The target is an HTH arsR-type domain-containing protein from Rhodobacterales.

Target sequence: MKIESPHTDDLDLAIAASSFAALGSEQRLGVLRVLVRAGPDGLNIGTLGERSGVTGSTLTHHVKILAQAGLVKQARQGRSIICAAVAYDQIKSLSNFLLTACCADSTTACKDHDHG

Starting minibinder sequence: SFSGMSEEEKRKARKLLRKHISTQQGYIDISKQELADARADLAEVKAQLAAAGGKDPALRRKRAALKGIIEIAKGEIPEFKAIKALAEELLAQL

All structures and binding effects described here are computed predictions, not measurements.

The first candidate changes leucine 86 to arginine in helix 2 of the binder, and the modelled interface improves. Leu86 lies against the target's Met1, Ile3 and Ala14, whereas Arg86 forms a salt bridge with the target's Asp10. Nearby, binder Met5 replaces Leu90 against target Ile3, and binder Gln93 leaves target Pro6. Pairing a long, positive side chain with the acidic residue appears to be worth more than the nonpolar packing given up. This candidate becomes the template, the best design so far, on which further changes are made.

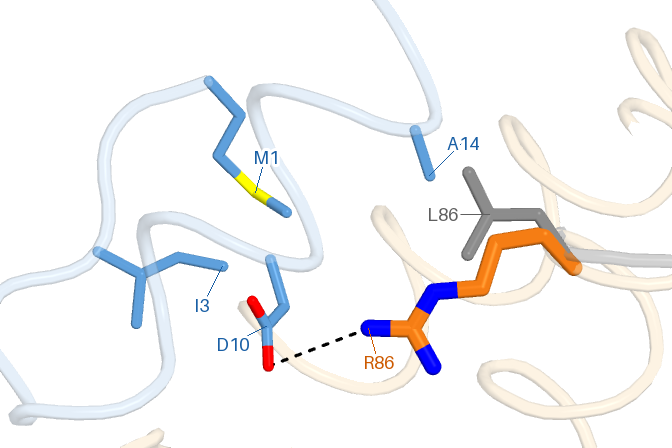
Leucine 86 to arginine, with the old side chain in gray, the new one in orange and target Met1, Ile3, Asp10 and Ala14 in blue. Throughout, dashed lines are the polar contacts of just the one model drawn; some don't hold up in repeat predictions, and the text doesn't count them.

Changing tyrosine 27 to leucine in the binder's helix 1 has a neutral predicted effect. Tyr27 rests on target Ile65, Gln68 and Ala69. The smaller leucine keeps Ile65 and Gln68 but gives up Ala69, and binder Met5 loses its contact with target Ile3. An aliphatic side chain seems able to supply the packing that matters here, without a ring or a hydroxyl. The template keeps Tyr27.

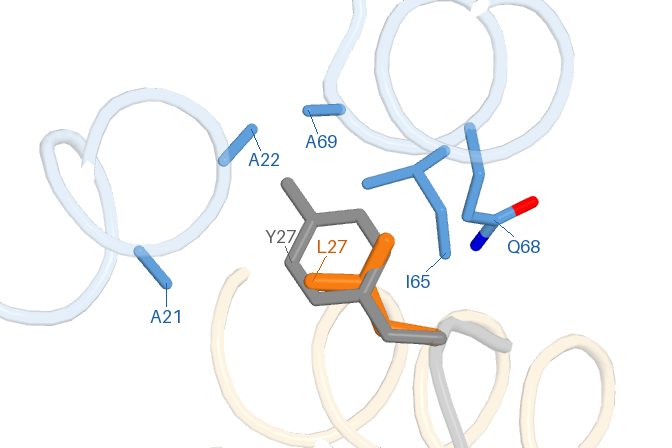
Tyrosine 27 to leucine, shown with target Ala21, Ala22, Ile65, Gln68 and Ala69.

With a change of leucine 90 to histidine in binder helix 2, the modelled interface deteriorates sharply. Leu90 sits against target Asp10 and Leu11, while His90 only grazes target Ala14. Binder Met5 also separates from target Ile3 and Leu11, and the salt bridge between binder Arg86 and target Asp10 disappears. The polar imidazole is probably a poor partner for Leu11 and unsettles the neighbouring contacts. The change is dropped.

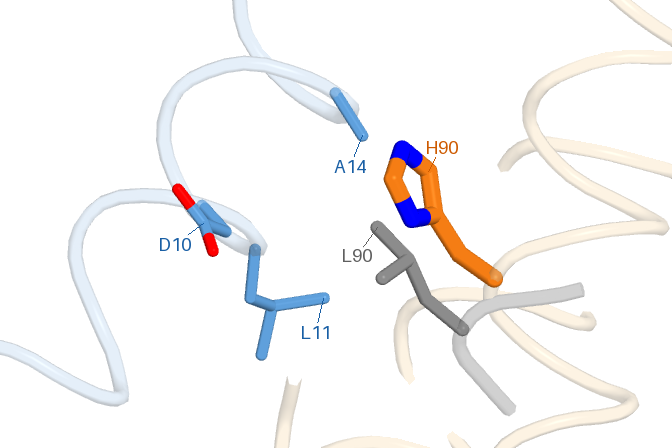
Leucine 90 to histidine, beside target Asp10, Leu11 and Ala14.

The next candidate changes isoleucine 30 to tyrosine in binder helix 1, and the predicted effect is strongly negative. Ile30 fits against Lys64, Ile65 and Gln68 on a target helix. With tyrosine, the binder cannot be placed reliably on the target, so there are no new contacts to interpret. One plausible explanation is that the long aromatic side chain does not fit a space suited to a compact, branched one. Ile30 is retained.

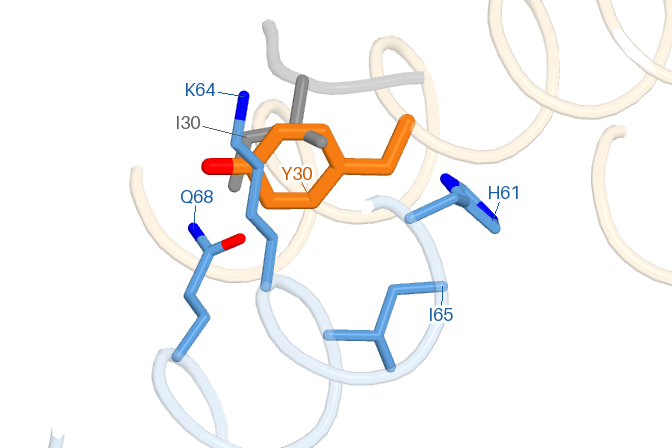
Isoleucine 30 to tyrosine, with target His61, Lys64, Ile65 and Gln68.

Changing glutamate 76 to aspartate in binder helix 2 makes the modelled interface deteriorate severely. Glu76 forms a salt bridge with target Arg28, and it both hydrogen-bonds to and leans against target His61. The aspartate candidate yields no dependable bound arrangement. Since aspartate keeps the charge but is one methylene shorter, the result suggests that the carboxylate needs the full reach of glutamate to meet its partners. The template is unchanged.

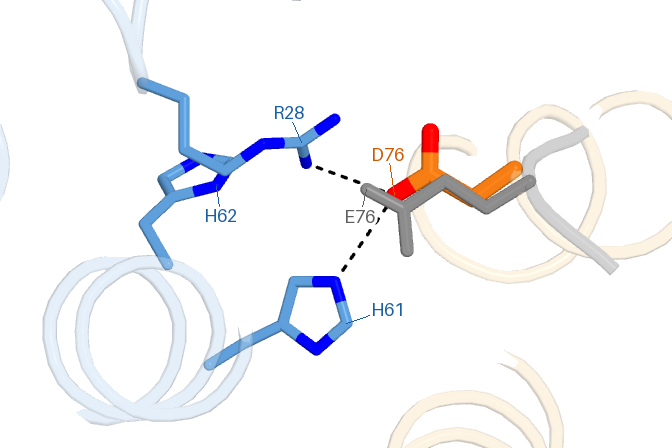
Glutamate 76 to aspartate, near target Arg28, His61 and His62.

At the same binder position, glutamate 76 to glutamine has a large negative predicted effect. The geometry of the complex is again uncertain. Glutamine matches glutamate in length and can form hydrogen bonds, but its neutral amide cannot make the salt bridge to target Arg28. Taken together, the two candidates imply that this site requires both reach and negative charge, and Glu76 stays.

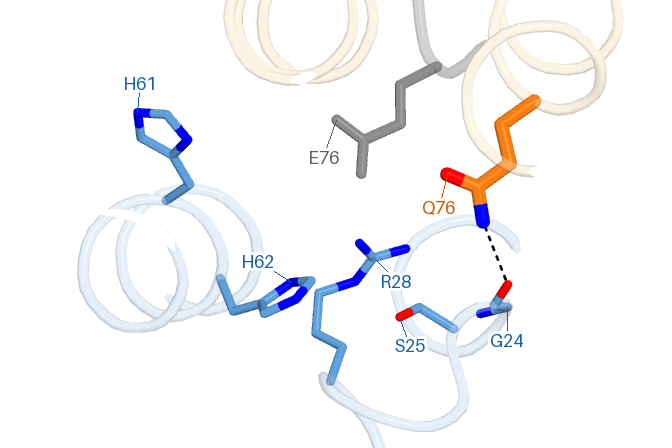
Glutamate 76 to glutamine, with target Gly24, Ser25, Arg28, His61 and His62.

For isoleucine 72 to serine, also in binder helix 2, the predicted effect is strongly negative. Ile72 makes only glancing contact with target Gln27, Thr58, His61 and His62, and Ser72 has no consistent partner on the target. Elsewhere, binder Glu76 loses its hydrogen bond to target His61, and binder Thr23 replaces Ile30 against target Gln68. The light direct contacts hardly explain so large an effect, but the bulk of isoleucine may support the local structure that positions Glu76. The template keeps Ile72.

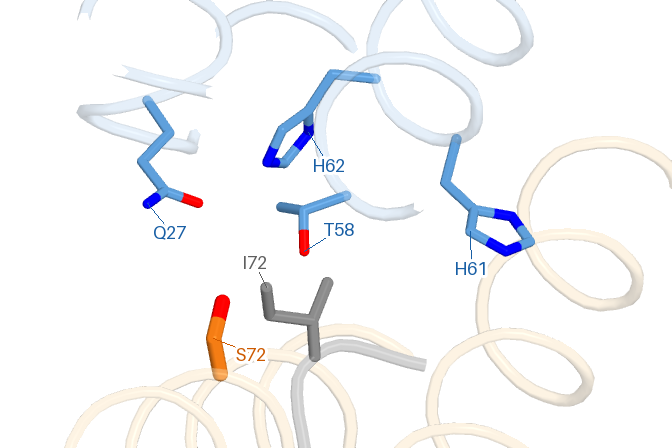
Isoleucine 72 to serine, shown with target Gln27, Thr58, His61 and His62.

A change of glutamate 34 to threonine in binder helix 1 improves the modelled interface greatly. In the template, Glu34 simply rests against target His61, without the salt bridge to target Lys64 that it makes in the starting design. Thr34 keeps the contact with His61 and adds a hydrogen bond to it, while binder Met5 loses touch with target Ile3. A short side chain bearing a hydroxyl probably meets the imidazole more readily than a long, flexible acid does. This candidate becomes the template, carrying both Thr34 and Arg86.

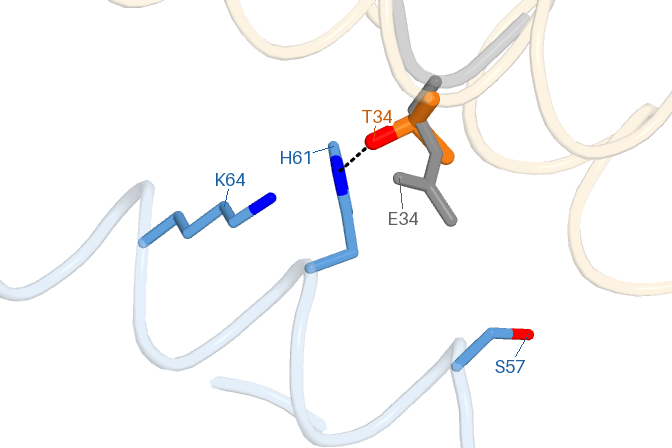
Glutamate 34 to threonine, beside target Ser57, His61 and Lys64.

On this template, changing tyrosine 27 to methionine leaves the modelled interface about as good as before. Met27 preserves the contacts with target Ile65 and Gln68 and trades target Ala69 for Ala21 and Ala22. Binder Ile83 also comes against target Ala21. The flexible side chain thus spans two helical segments of the target, but the redistributed packing brings no clear predicted advantage. Tyr27 remains.

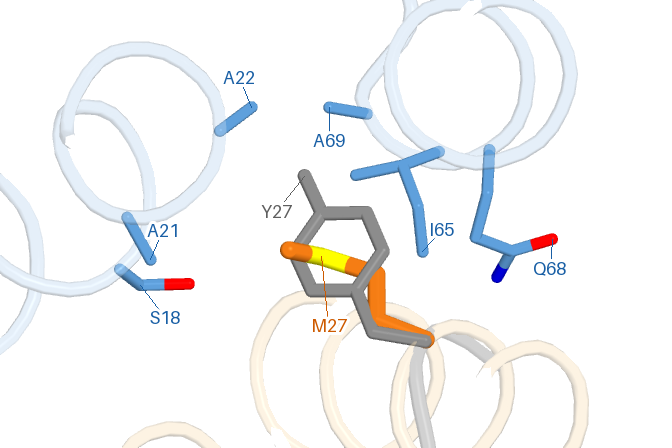
Tyrosine 27 to methionine, with target Ser18, Ala21, Ala22, Ile65, Gln68 and Ala69.

The next candidate changes alanine 87 to leucine in binder helix 2, with a positive predicted effect. Ala87 has no persistent contact with the target, whereas Leu87 reaches target Ala14 and Ser18, which lie one helical turn apart. These small residues probably leave room that a larger nonpolar side chain can fill, and no other contact is lost. Leu87 joins Thr34 and Arg86 in the template.

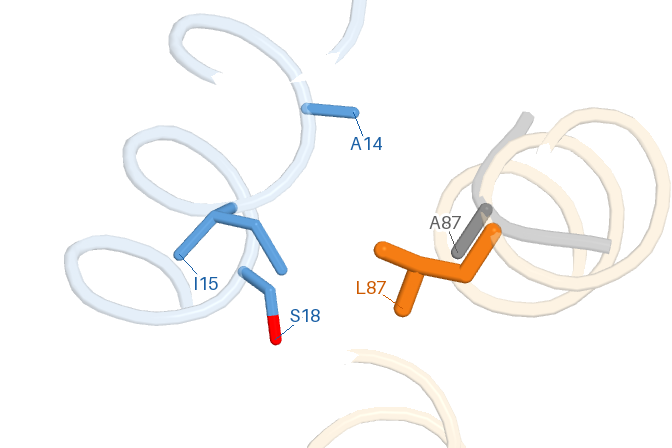
Alanine 87 to leucine, near target Ala14, Ile15 and Ser18.

Two positions earlier in the same binder helix, alanine 85 to arginine has a neutral predicted effect. Neither side chain engages the target in a sustained way. Unlike the neighbouring Arg86, this arginine finds no acidic partner across the interface, which suggests that added positive charge alone is of little use. The change is not carried forward.

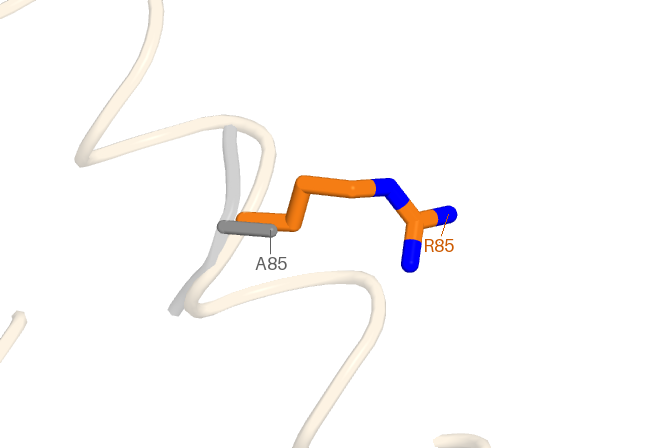
Alanine 85 to arginine, with no target residue close enough to be drawn.

After a change of aspartate 41 to asparagine in binder helix 1, the modelled interface is essentially unchanged. The position has no stable contact with the target as either acid or amide, so removing its charge breaks no pairing between the chains. Asp41 stays in the template.

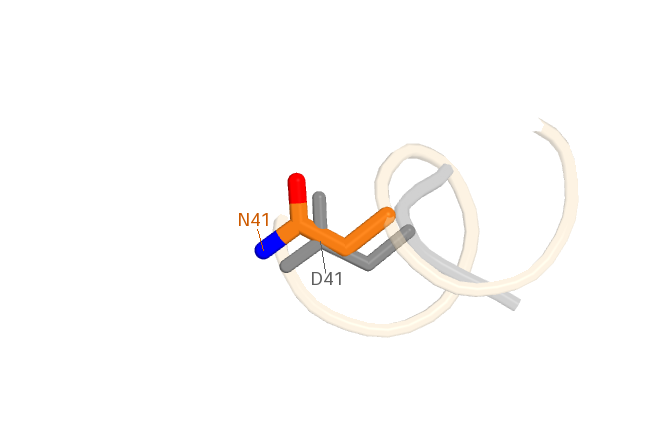
Aspartate 41 to asparagine, with the target too distant to appear.

At the binder's N-terminus, serine 1 to asparagine makes no appreciable predicted difference. Both residues form a backbone hydrogen bond with target His7, and asparagine also lies against that histidine. A main-chain bond depends little on the side chain, and extra contact at a presumably mobile chain end may count for little. The template retains Ser1.

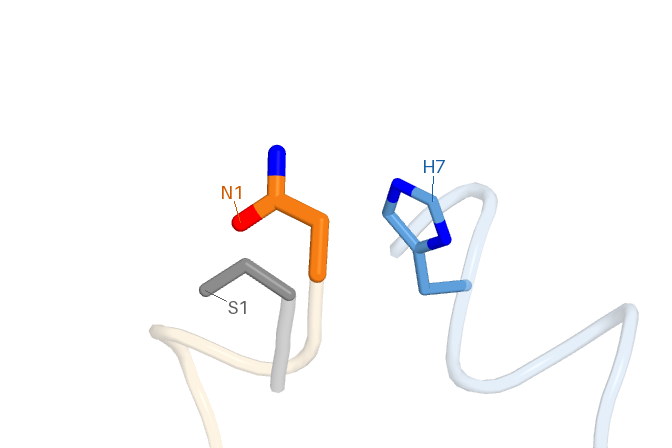
Serine 1 to asparagine, beside target His7.

Changing threonine 34 to serine in binder helix 1 neither improves nor worsens the modelled interface. Serine keeps both the hydrogen bond and the packing with target His61, although binder Ile69 loses its contact with target Thr58. The similar outcome supports the inference that a hydroxyl on a short side chain is the useful feature, and that the methyl group of threonine is dispensable. Thr34 is kept.

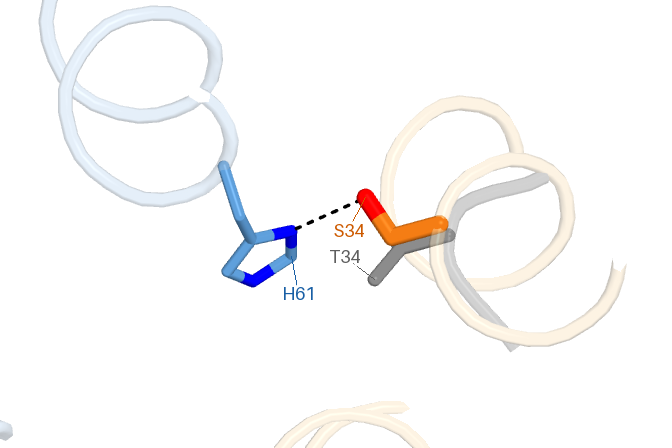
Threonine 34 to serine, shown with target His61.

For isoleucine 69 to valine in binder helix 2, the predicted effect is neutral. Ile69 touches target Thr58 and His61, and the shorter valine reaches only Thr58. The lost contact seems to matter little, perhaps because binder Thr34 and Glu76 still engage that histidine. The template stays as it is.

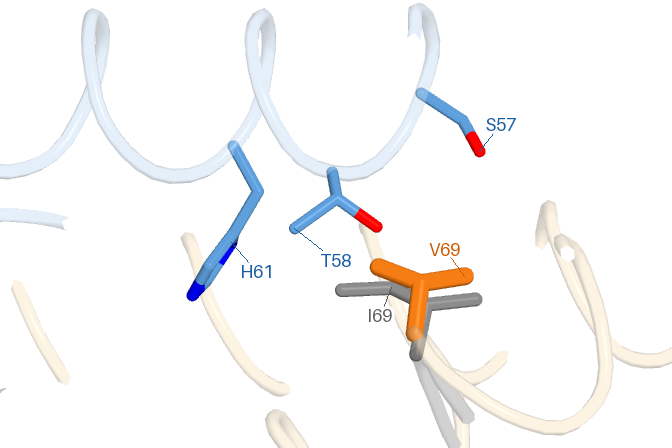
Isoleucine 69 to valine, with target Ser57, Thr58 and His61.

With leucine 90 to proline, near the end of binder helix 2, the modelled interface holds steady. Pro90 loses the contact with target Asp10 but stays against target Leu11. Binder Arg86 gains a hydrogen bond to the backbone of target Asp10 and a contact with target Ala14, while binder Leu87 reaches target Ile15. Proline usually disrupts helices, but it may be tolerated this close to the terminus, and unlike histidine it preserves nonpolar contact with Leu11. Leu90 remains in the template.

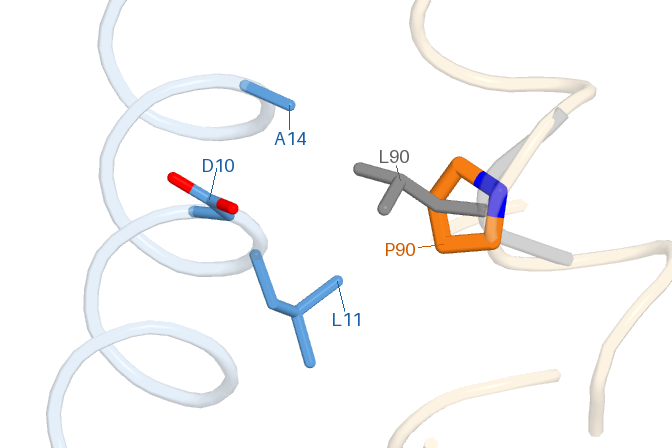
Leucine 90 to proline, near target Asp10, Leu11 and Ala14.

Another candidate changes isoleucine 69 to leucine, and its predicted effect is negligible. Binder Leu69 retains target Thr58 and His61 and extends to target Ser57. Valine, isoleucine and leucine therefore fare alike despite their different footprints, which suggests a loose requirement for shape at this position. Ile69 is retained.

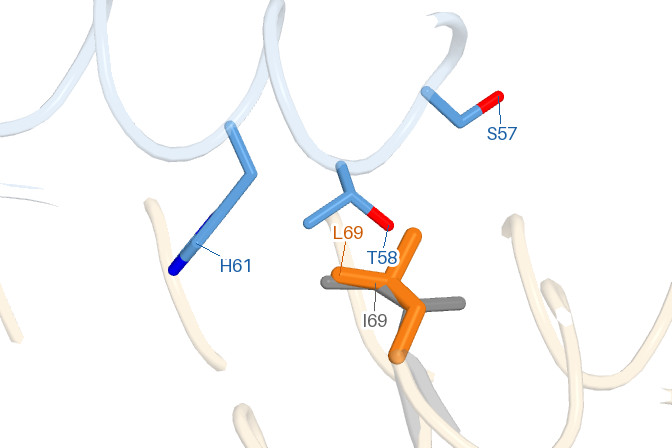
Isoleucine 69 to leucine, beside target Ser57, Thr58 and His61.

The change of tyrosine 27 to methionine recurs, now on the template containing Leu87, and the predicted effect is again neutral. Methionine once more exchanges target Ala69 for Ala21 and Ala22 while holding target Ile65 and Gln68. Tyrosine, leucine and methionine all share the contacts with Ile65 and Gln68, which may be why they are interchangeable. The template keeps its tyrosine.

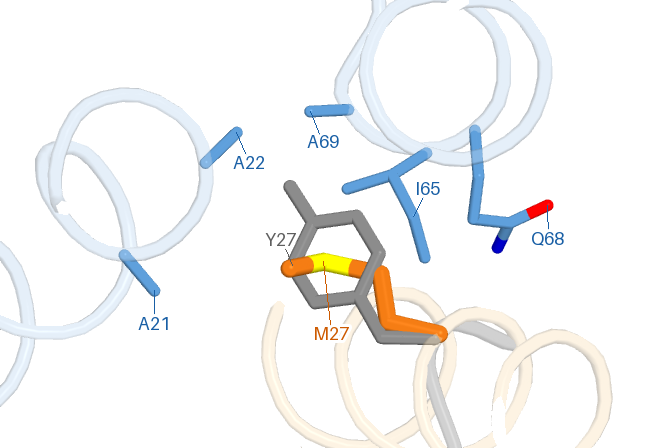
Tyrosine 27 to methionine, shown with target Ala21, Ala22, Ile65, Gln68 and Ala69.

Changing threonine 23 to isoleucine in binder helix 1 leaves the modelled interface at about the same level. Either residue makes a backbone hydrogen bond with target Gln68, and the more hydrophobic isoleucine adds no packing. The side chain appears to contribute little, and the change is not adopted.

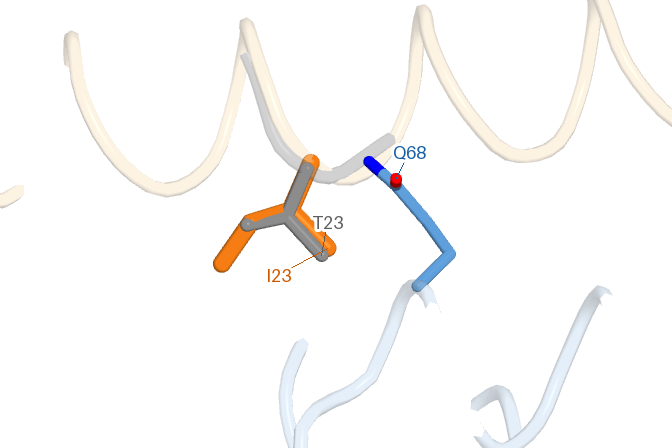
Threonine 23 to isoleucine, beside target Gln68.

The best design of the series combines leucine 86 to arginine, glutamate 34 to threonine and alanine 87 to leucine. Its modelled interface is greatly improved over that of the starting design and is predicted with confidence.

Final minibinder sequence: SFSGMSEEEKRKARKLLRKHISTQQGYIDISKQTLADARADLAEVKAQLAAAGGKDPALRRKRAALKGIIEIAKGEIPEFKAIKARLEELLAQL

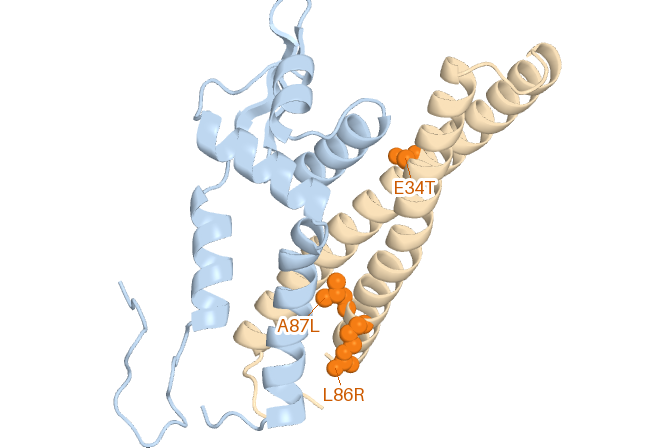
The whole final complex, with the target in pale blue, the binder in pale orange and the side chains that differ from the start as orange spheres.

The predictions favor a binder that meets target His61 and Arg28 with polar side chains of well-matched length. These are a short hydroxyl residue, threonine or serine, at binder position 34 and a glutamate at position 76. Around them, the models prefer isoleucine at position 30, against target Lys64, Ile65 and Gln68, and at position 72, where its role may be indirect. Along the target helix that runs through Asp10 and Ser18, they favor arginine at binder position 86 to pair with Asp10, leucine at 87 to cover Ala14 and Ser18, and a nonpolar residue, leucine or proline, at 90 against Leu11. Binder Phe2, Leu16, Leu17, Phe80 and Ile83 supply further packing, and binder His20 and Gln24 hydrogen-bond to target Ser18, although no candidate tests their importance.

There is more latitude at binder position 27, which accepts tyrosine, leucine or methionine, and at 69, which accepts isoleucine, valine or leucine. The changes made at positions 1, 23, 41 and 85 have little predicted effect. The predictions argue against shortening or neutralizing Glu76, placing a large aromatic residue such as tyrosine at position 30, reducing Ile72 to a small polar residue, and putting a polar ring such as histidine at position 90.